# Shaping an antibody against a DUF1508 protein

The target is a DUF1508 domain-containing protein from Pseudoxanthomas, possibly just one domain of it. Its site combines a helix, a strand and nearby loops, and the binder is an antibody Fv.

Target sequence: MGVRTITDNGHSLTVQTVEKTDTLGATYWQGRAMFRVADARARVDVVTTARHATRESAEEAALALARRNGWGAS

Starting design: VH: QVQLQHSGGGLEQPGGSLRISCAASGFTFNPNLSSWVRQAPGKGLQWVSTINLVVGITHYADSVRGRFTVSRDTSKNMVYLQMNSLRVEDTALYYCVKEHQLEFFWGQGTLVTVSS VL: DIQMTQSPATLSVSPGETVTLSCRASQSILNFVAWYRHKAGQAPMILVSGINSRASGAPARFSGSGYGTEFTLTITSLQSEDFAVYYCLQSLNPPFTFGQGTKVEVK

The two are predicted to dock like this:
């Protein structure tokens, strides 16, 4: 599991990557992105549902998922 | 289970207005995005608008920007599409689409017909 | 705007065949792709999202592949309900865009 905190213009994002194994024994990566909305009353916590071949692609997708879910937009 | 209940469709004249709505129930999580997607007779699917249910940011297709407004009532799990300055080419079956983590949930659609 | 280009436009095949549908994005969309089957008179049915995540309720004969700009949907052993129009969608950045569709029809 990898954990990284990214800050952009005062907006903080936590990205986690985790290696998983499917039912056939093949390994893949998933990414998770977590951040708080501006008033701190809500937390966004989303997972890429894709099976990424590399940790780097899972991390990239988690960041994109966070941006699509409003990270940095307020 | 998950239900997306549509309302507000119907017939209107060019230049007229309609509001369509989508009530969500049966989710065990809070969807992050709500979109309107339409299909005109004999045509493919066309994305119309999206509202981010967490932060409230909206986006519109060029063909509807300035005429349509998407909005939400989070206390009622409702999303609305206010359609002003309607044109014949806005005639379509309008679907409410909810999305969470790249998983999509579609309503059955409501028909909007614009003709004189 | 990100354009999604599907090929072929029409595919004529027999029941039981295996087919592969293609979708290309004009720029990278990472894994932000989804595939839908649309039969006339019904709501579109999501089949696969992301690279290879089969949607709940989607038959096991549907599988996806690709990353970045090139994506495929594979349907093994076509059934009668699979003769329909298939769409790919990019959902990375608004405006979210659909491909123009691939019609799969009986030969």
């Amino acid at each position: 599991m990898g954990v990284r905190t990214i800050t952009d213009n005062g907006h903080s994002l936590t990205v986690q990557t985790v290696e998983k194994t499917d039912t056939l024994g093949a390994t893949y990566w998933q990414g998770r992105a977590m951040f708080r909305v501006a008033d701190a009353r809500a937390r966004v916590d989303v997972v890429t549902t894709a099976r990424h071949a590399t940790r780097e692609s899972a991390e990239e997708a988690a960041l994109a998922l966070a941006r699509r879910n409003g990270w940095g937009a307020s | 289970q998950v239900q997306l209940q549509h309302s507000g469709g119907g017939l209107e004249q060019p230049g007229g207005s309609l509001r369509i709505s989508c009530a969500a129930s049966g989710f065990t999580f809070n969807p992050n995005l709500s979109s309107w997607v339409r299909q005109a007779p004999g045509k493919g699917l066309q994305w119309v608008s999206t509202i981010n249910l967490v932060v409230g940011i909206t986006h519109y297709a060029d063909s509807v920007r300035g005429r349509f407004t998407v909005s939400r009532d989070t206390s009622k799990n409702m999303v609305y599409l206010q359609m002003n300055s309607l044109r014949v080419e806005d005639t379509a079956l309008y679907y409410c689409v909810k999305e969470h983590q790249l998983e999509f949930f579609w309503g059955q659609g409501t028909l909007v017909t614009v003709s004189s | 705007d990100i354009q999604m280009t599907q090929s072929p436009a029409t595919l004529s095949v027999s029941p039981g065949e295996t087919v592969t549908l293609s979708c290309r994005a004009s720029q990278s969309i990472l894994n932000f792709v989804a595939w839908y089957r649309h039969k006339a008179g019904q709501a579109p049915m999501i089949l696969v999202s992301g690279i290879n995540s089969r949607a709940s309720g989607a038959p096991a004969r549907f599988s996806g592949s690709g990353y970045g700009t090139e994506f495929t949907l594979t349907i093994t052993s076509l059934q009668s309900e699979d003769f329909a129009v298939y769409y790919c969608l990019q959902s990375l950045n608004p405006p979210f865009t659909f491909g123009q569709g691939t019609k799969v029809e009986v030969k």

Residues are numbered sequentially along each chain, not by an antibody scheme. On the target helix, Arg68 forms a salt bridge with heavy-chain Glu99 and is surrounded by heavy-chain Leu33 and light-chain Phe32, Ser91 and Phe96. The target strand, Val44 through Val47, meets heavy-chain Val54 and Gln101.

Every structure here, and every verdict on whether binding rises, falls or holds, is computed rather than measured.

## The light chain at the target's loop and helix

Trial 1. Is changing light-chain Ser49 to Asn harmful or helpful?

Prediction: Neither, apparently. Both versions of this framework residue only graze target Thr49. Elsewhere, heavy-chain Gln101 gains a hydrogen bond to the target's Asp45 backbone and heavy-chain Leu102 meets target Leu65, while heavy-chain Asn32 lets go of target Asn69. These shifts may cancel. The starting sequence remains the working design, on which trials are built.

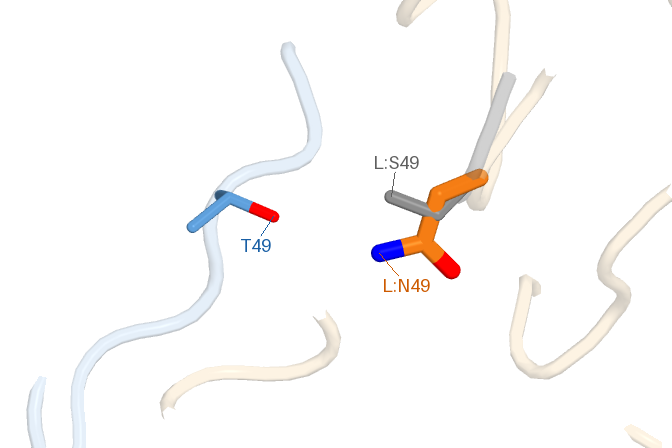
Light-chain Ser49 to Asn beside target Thr49, with the old side chain gray, the new one orange and the target blue. The close-ups each come from a single predicted structure, whose polar contacts are dashed; only those that persist from model to model count as bonds in the text.

Trial 2. Is the light-chain Phe32 to Trp variant worth synthesizing for tighter binding?

Prediction: No, it probably binds far worse. In CDR-L1, Phe32 lies against Ala61, Ala64, Leu65 and Arg68 of the target helix. The variant cannot be placed reliably, so one can only infer that the larger ring overfills this space.

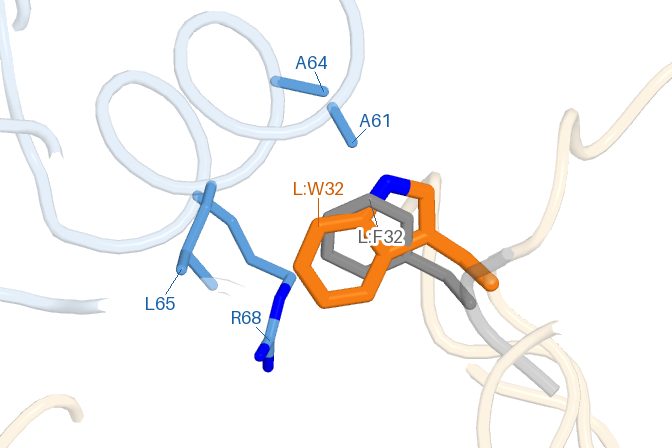
Light-chain Phe32 to Trp, laid onto the earlier pose, with target Ala61, Ala64, Leu65 and Arg68.

Trial 3. How should light-chain Leu92 to His rank against the working design?

Prediction: Far below it. This CDR-L3 leucine merely brushes target Ala64 and Arg68, yet with histidine no dependable pose emerges. Such light contacts do not explain so large a loss.

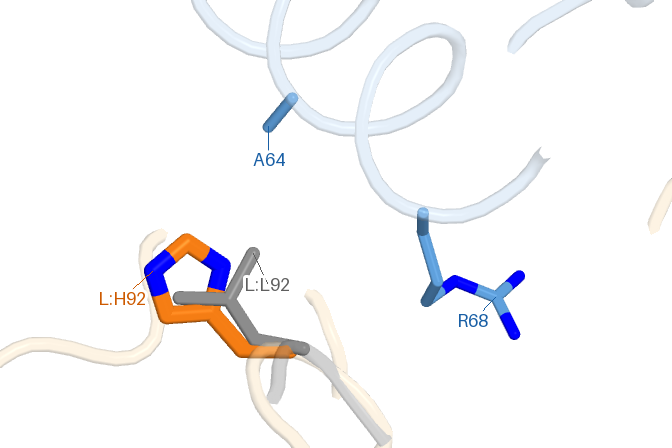
Light-chain Leu92 to His, overlaid on the earlier pose, with target Ala64 and Arg68.

## The heavy chain between helix and strand

Trial 4. If heavy-chain Asn32 to Ile were the only difference from the working design, would binding remain the same?

Prediction: No, it would be expected to increase. This CDR-H1 position gives up its hydrogen bond to target Asn69 but still rests against that residue. Light-chain Ser91 gains a side-chain hydrogen bond to target Arg68, while light-chain Phe32 loses contact with target Ala61. A nonpolar side chain may cost less to bury here than an amide, which must shed water. Ile32 joins the working design.

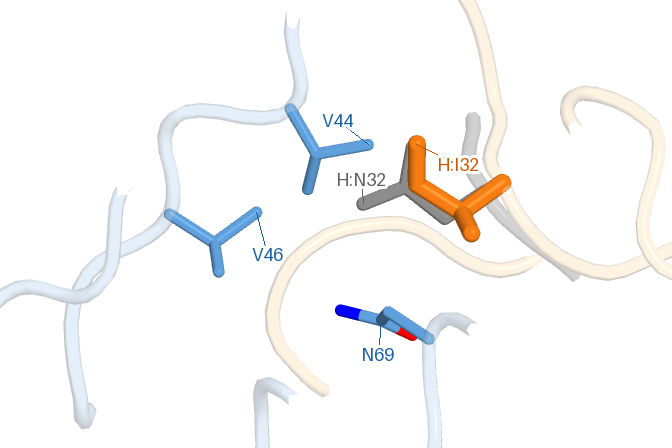
Heavy-chain Asn32 to Ile, with target Val44, Val46 and Asn69.

Trial 5. Could you tell me whether heavy-chain Gln101 to Met loses or gains affinity?

Prediction: It loses affinity. In CDR-H3, glutamine lies against target Val46 and hydrogen-bonds to the backbone of target Val47. Methionine touches both valines but cannot supply that bond, and heavy-chain Leu33 slips off target Arg68. Extra nonpolar contact seems a poor trade for an amide that pairs with the strand.

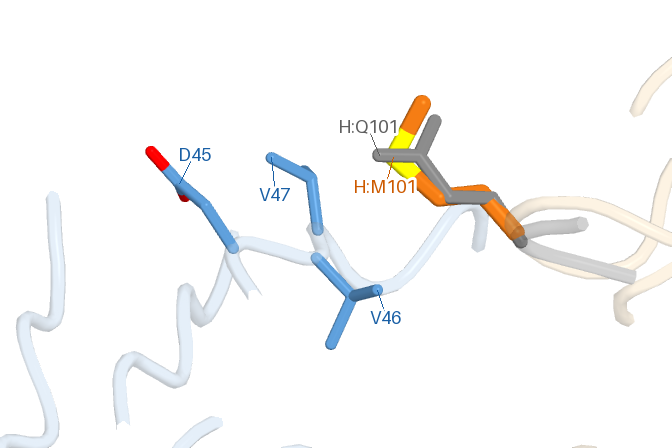
Heavy-chain Gln101 to Met, with target Asp45, Val46 and Val47.

Trial 6. Is heavy-chain Leu102 to Gly a harmful or a helpful substitution?

Prediction: Very harmful, apparently. Leucine only skims target Thr49 and Arg68, and glycine keeps just the touch on Thr49. Nearby, heavy-chain Ile32 and Gln101 lose their packing against target Asn69 and Val46, respectively. The leucine may support the shape of CDR-H3, which flexible glycine would loosen.

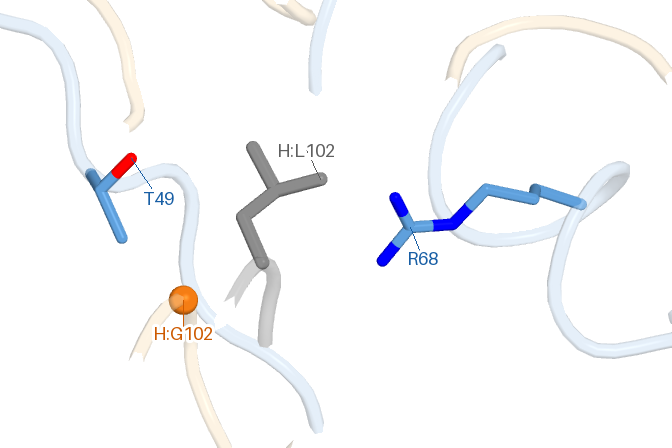
Heavy-chain Leu102 to Gly, with target Thr49 and Arg68.

## The light chain along the helix

Trial 7. Would the light-chain Leu30 to Asp variant be worth making for a tighter grip?

Prediction: No, it probably binds much more weakly. Leu30 in CDR-L1 leans on target Glu60. Aspartate would put a negative charge beside another, so repulsion is plausible, although the variant's placement is too uncertain to show it.

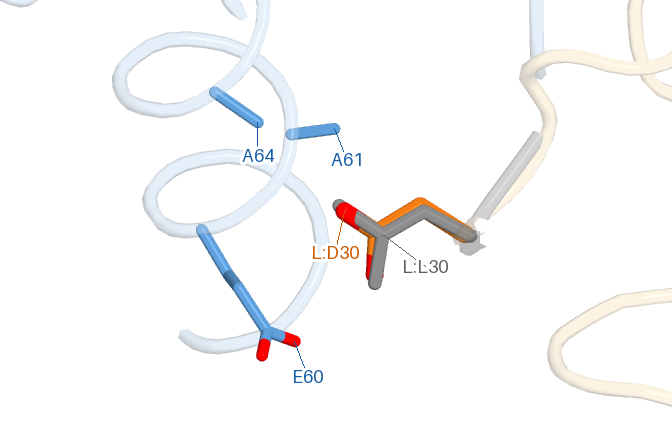
Light-chain Leu30 to Asp, laid onto the earlier pose, with target Glu60, Ala61 and Ala64.

Trial 8. Where does light-chain Leu92 to Lys rank relative to the working design?

Prediction: About level with it. Lysine brushes target Ala64 and Arg68 just as leucine does. Since histidine fares so badly here, the position may accept a flexible chain more readily than a rigid ring. Leu92 stays.

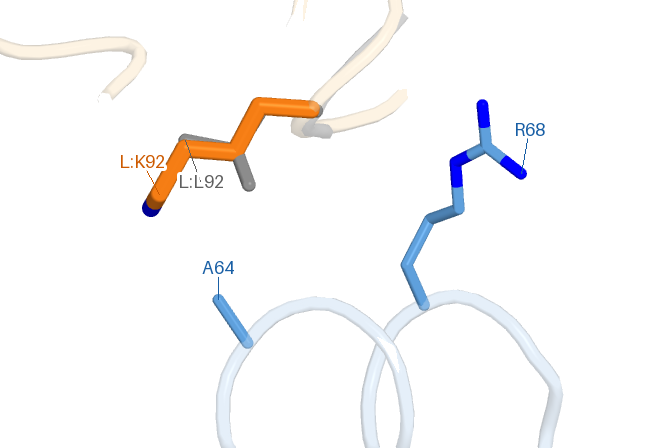
Light-chain Leu92 to Lys, with target Ala64 and Arg68.

## Around target Arg68

Trial 9. With heavy-chain Leu102 to Val as the sole change, would binding stay the same?

Prediction: No, it would likely fall sharply. Valine sits more firmly against target Thr49 but loses the faint contact with target Arg68, and the side chain of light-chain Ser91 no longer bonds to that arginine. Together with the glycine result, this suggests that leucine's reach helps keep its neighbors in place.

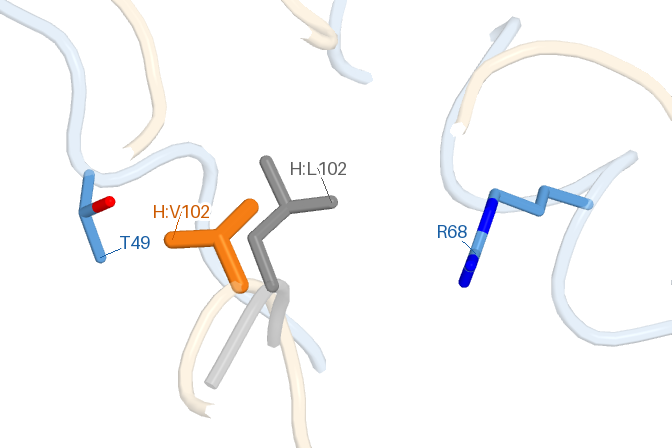
Heavy-chain Leu102 to Val, with target Thr49 and Arg68.

Trial 10. Does heavy-chain Leu33 to Trp lose or gain affinity relative to the working design?

Prediction: It loses a great deal. Leu33 in CDR-H1 lies against target Arg68, and the variant has no trustworthy bound arrangement. Tryptophan may be too bulky for the crowded space around the arginine.

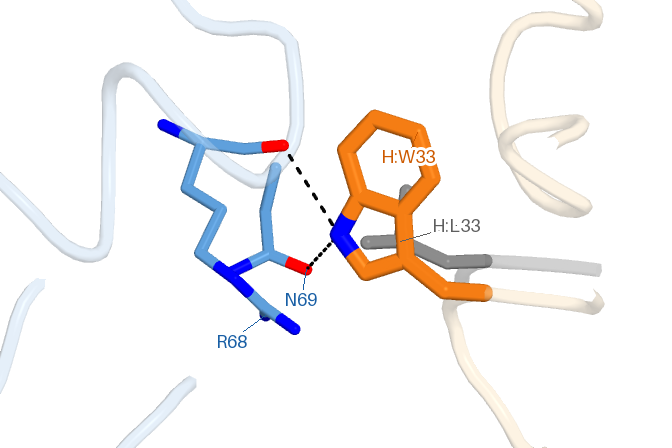
Heavy-chain Leu33 to Trp, with target Arg68 and Asn69.

Trial 11. Does light-chain Ser91 to Phe harm or help?

Prediction: It harms, apparently. This CDR-L3 serine hydrogen-bonds to target Arg68 through both backbone and side chain. Phenylalanine keeps the backbone bond and replaces the other with packing. Light-chain Ser53 gains a hydrogen bond to target Thr49, while heavy-chain Val54 leaves target Val44. A small hydroxyl group seems to suit this side of the arginine better than a ring.

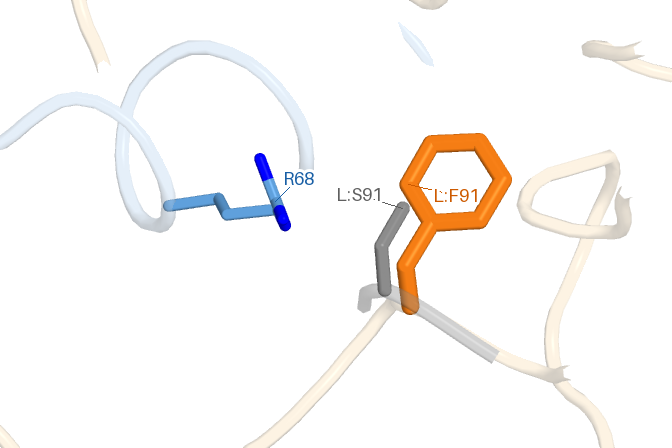
Light-chain Ser91 to Phe, with target Arg68.

Trial 12. If tighter binding is the goal, is heavy-chain Phe104 to Leu worth synthesizing?

Prediction: No, it probably binds far worse. This CDR-H3 phenylalanine just reaches target Arg68, and leucine makes no consistent contact with the target. That difference hardly accounts for the drop, so the ring may matter for bracing the antibody itself.

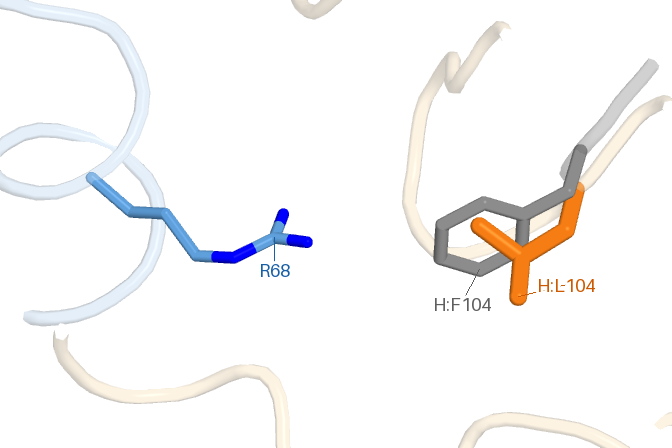
Heavy-chain Phe104 to Leu, with target Arg68.

## The strand's edge and the helix's face

Trial 13. How should heavy-chain His100 to Arg be ranked against the working design?

Prediction: Above it. Histidine in CDR-H3 makes only glancing contact with target Val46, whereas arginine hydrogen-bonds to the backbone of target Asp45. The longer side chain probably brings a donor within reach of the strand. Although Asp45 is acidic, the modelled contact is not a salt bridge. Arg100 is carried forward alongside heavy-chain Ile32.

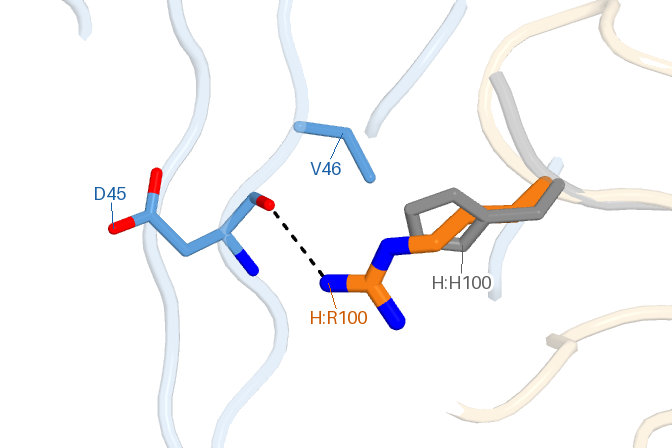
Heavy-chain His100 to Arg, with target Asp45 and Val46.

Trial 14. If only light-chain Phe32 to Asp set a variant apart from the working design, would binding hold steady?

Prediction: No, it would likely decrease steeply. The ring now covers target Ala64, Leu65 and Arg68, and with aspartate the complex cannot be modelled with confidence. An acid might seem a match for the arginine, but it probably sacrifices nonpolar packing and puts charge against a hydrophobic patch.

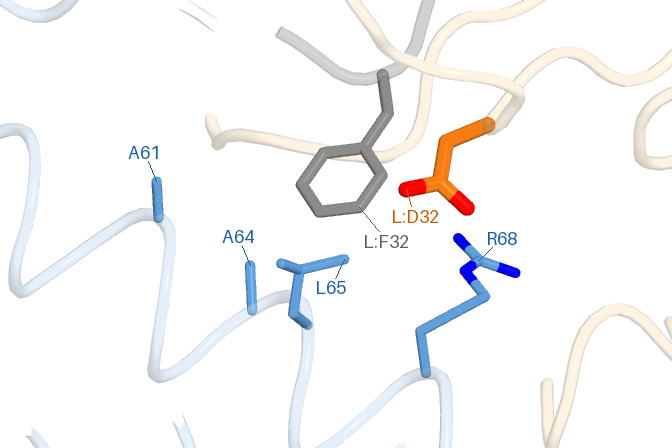
Light-chain Phe32 to Asp, with target Ala61, Ala64, Leu65 and Arg68.

Trial 15. With heavy-chain Ile32 and Arg100 now in place, could you say whether light-chain Phe32 to Trp loses or gains affinity?

Prediction: It loses heavily, as before. Phenylalanine's fit against target Ala64, Leu65 and Arg68 gives way to an uncertain pose. The heavy-chain substitutions seem to make no extra room for a larger ring.

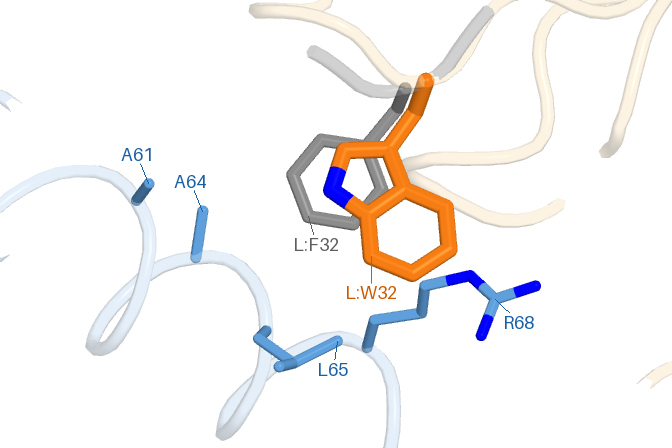
Light-chain Phe32 to Trp, with target Ala61, Ala64, Leu65 and Arg68.

## The heavy-chain loops across the site

Trial 16. Is heavy-chain Ile32 to Arg harmful or helpful?

Prediction: Very harmful, apparently. Arginine keeps the contact with target Asn69, reaches target Val44 and bonds to the target's Asp45 backbone. However, heavy-chain Val54 loses Val44, heavy-chain Arg100 loses its bond to Asp45, and heavy-chain Asn52 loses its bond to the Asn69 backbone. The long side chain appears to displace its neighbors, which compact isoleucine avoids.

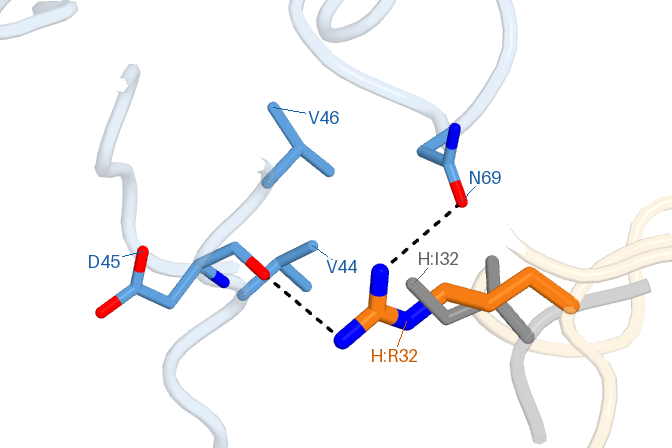
Heavy-chain Ile32 to Arg, with target Val44, Asp45, Val46 and Asn69.

Trial 17. Is heavy-chain Gln101 to Arg worth making in pursuit of tighter binding?

Prediction: No, it probably binds far worse. Glutamine now rests against target Val46 and Val47 while bonding to the latter's backbone, and the arginine variant finds no convincing pose. Arginine can donate hydrogen bonds, but its length and charge may not fit. As with methionine, glutamine's blend of size and polarity looks hard to replace.

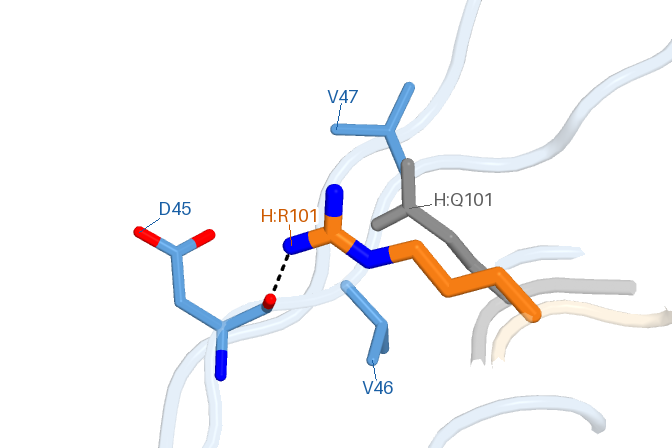
Heavy-chain Gln101 to Arg, with target Asp45, Val46 and Val47.

Trial 18. Where should heavy-chain Glu99 to Trp rank against the working design?

Prediction: Below it. The salt bridge from this CDR-H3 position to target Arg68 becomes a faint touch, and heavy-chain Val54 loses target Val44. The backbone of heavy-chain Arg100 gains hydrogen bonds to target Arg68 and Asn69, and that of heavy-chain Gln101 also bonds to Arg68. These seem to repay only part of the lost charge pairing.

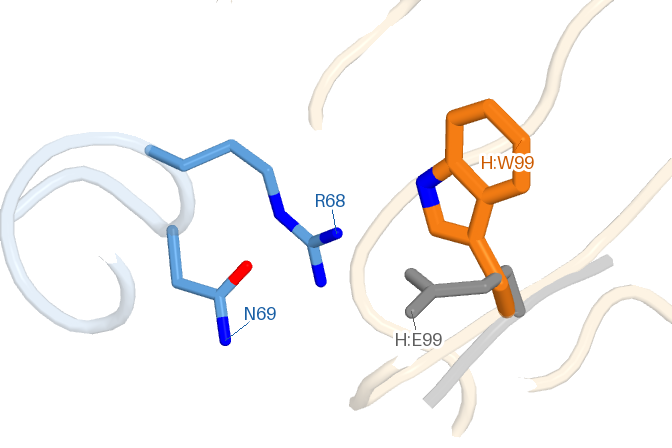
Heavy-chain Glu99 to Trp, with target Arg68 and Asn69.

## The whole interface

The best design overall carries heavy-chain Asn32 to Ile and His100 to Arg, with the light chain unchanged. It is predicted to bind far better than the starting design, and confidence in its modelled interface is moderate.

Final design: VH: QVQLQHSGGGLEQPGGSLRISCAASGFTFNPILSSWVRQAPGKGLQWVSTINLVVGITHYADSVRGRFTVSRDTSKNMVYLQMNSLRVEDTALYYCVKERQLEFFWGQGTLVTVSS VL: DIQMTQSPATLSVSPGETVTLSCRASQSILNFVAWYRHKAGQAPMILVSGINSRASGAPARFSGSGYGTEFTLTITSLQSEDFAVYYCLQSLNPPFTFGQGTKVEVK

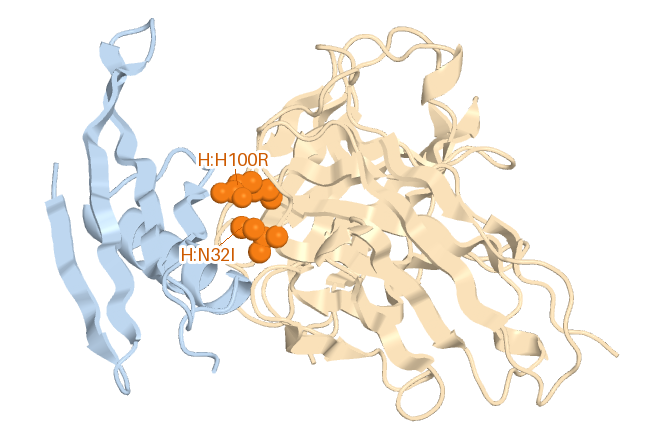
The whole final complex, with the target pale blue, the binder pale orange and the side chains that differ from the start as orange spheres.

At the helix, the predictions favor enclosing target Arg68 with an acid at heavy-chain 99, a small hydrogen-bonding serine at light-chain 91 and leucine at heavy-chain 33. Phenylalanine at light-chain 32 covers the adjoining nonpolar patch, and compact isoleucine at heavy-chain 32 suits target Asn69.

At the strand, they favor side chains that hydrogen-bond to the target backbone: heavy-chain Arg100 to Asp45 and heavy-chain Gln101 to Val47. They also favor keeping heavy-chain Leu102 and Phe104, however little these touch the target.

The predictions disfavor bulkier rings around target Arg68, aspartate at light-chain 30 or 32, histidine at light-chain 92, smaller side chains at heavy-chain 102 or 104, and a long side chain at heavy-chain 32 that takes over contacts its neighbors already make.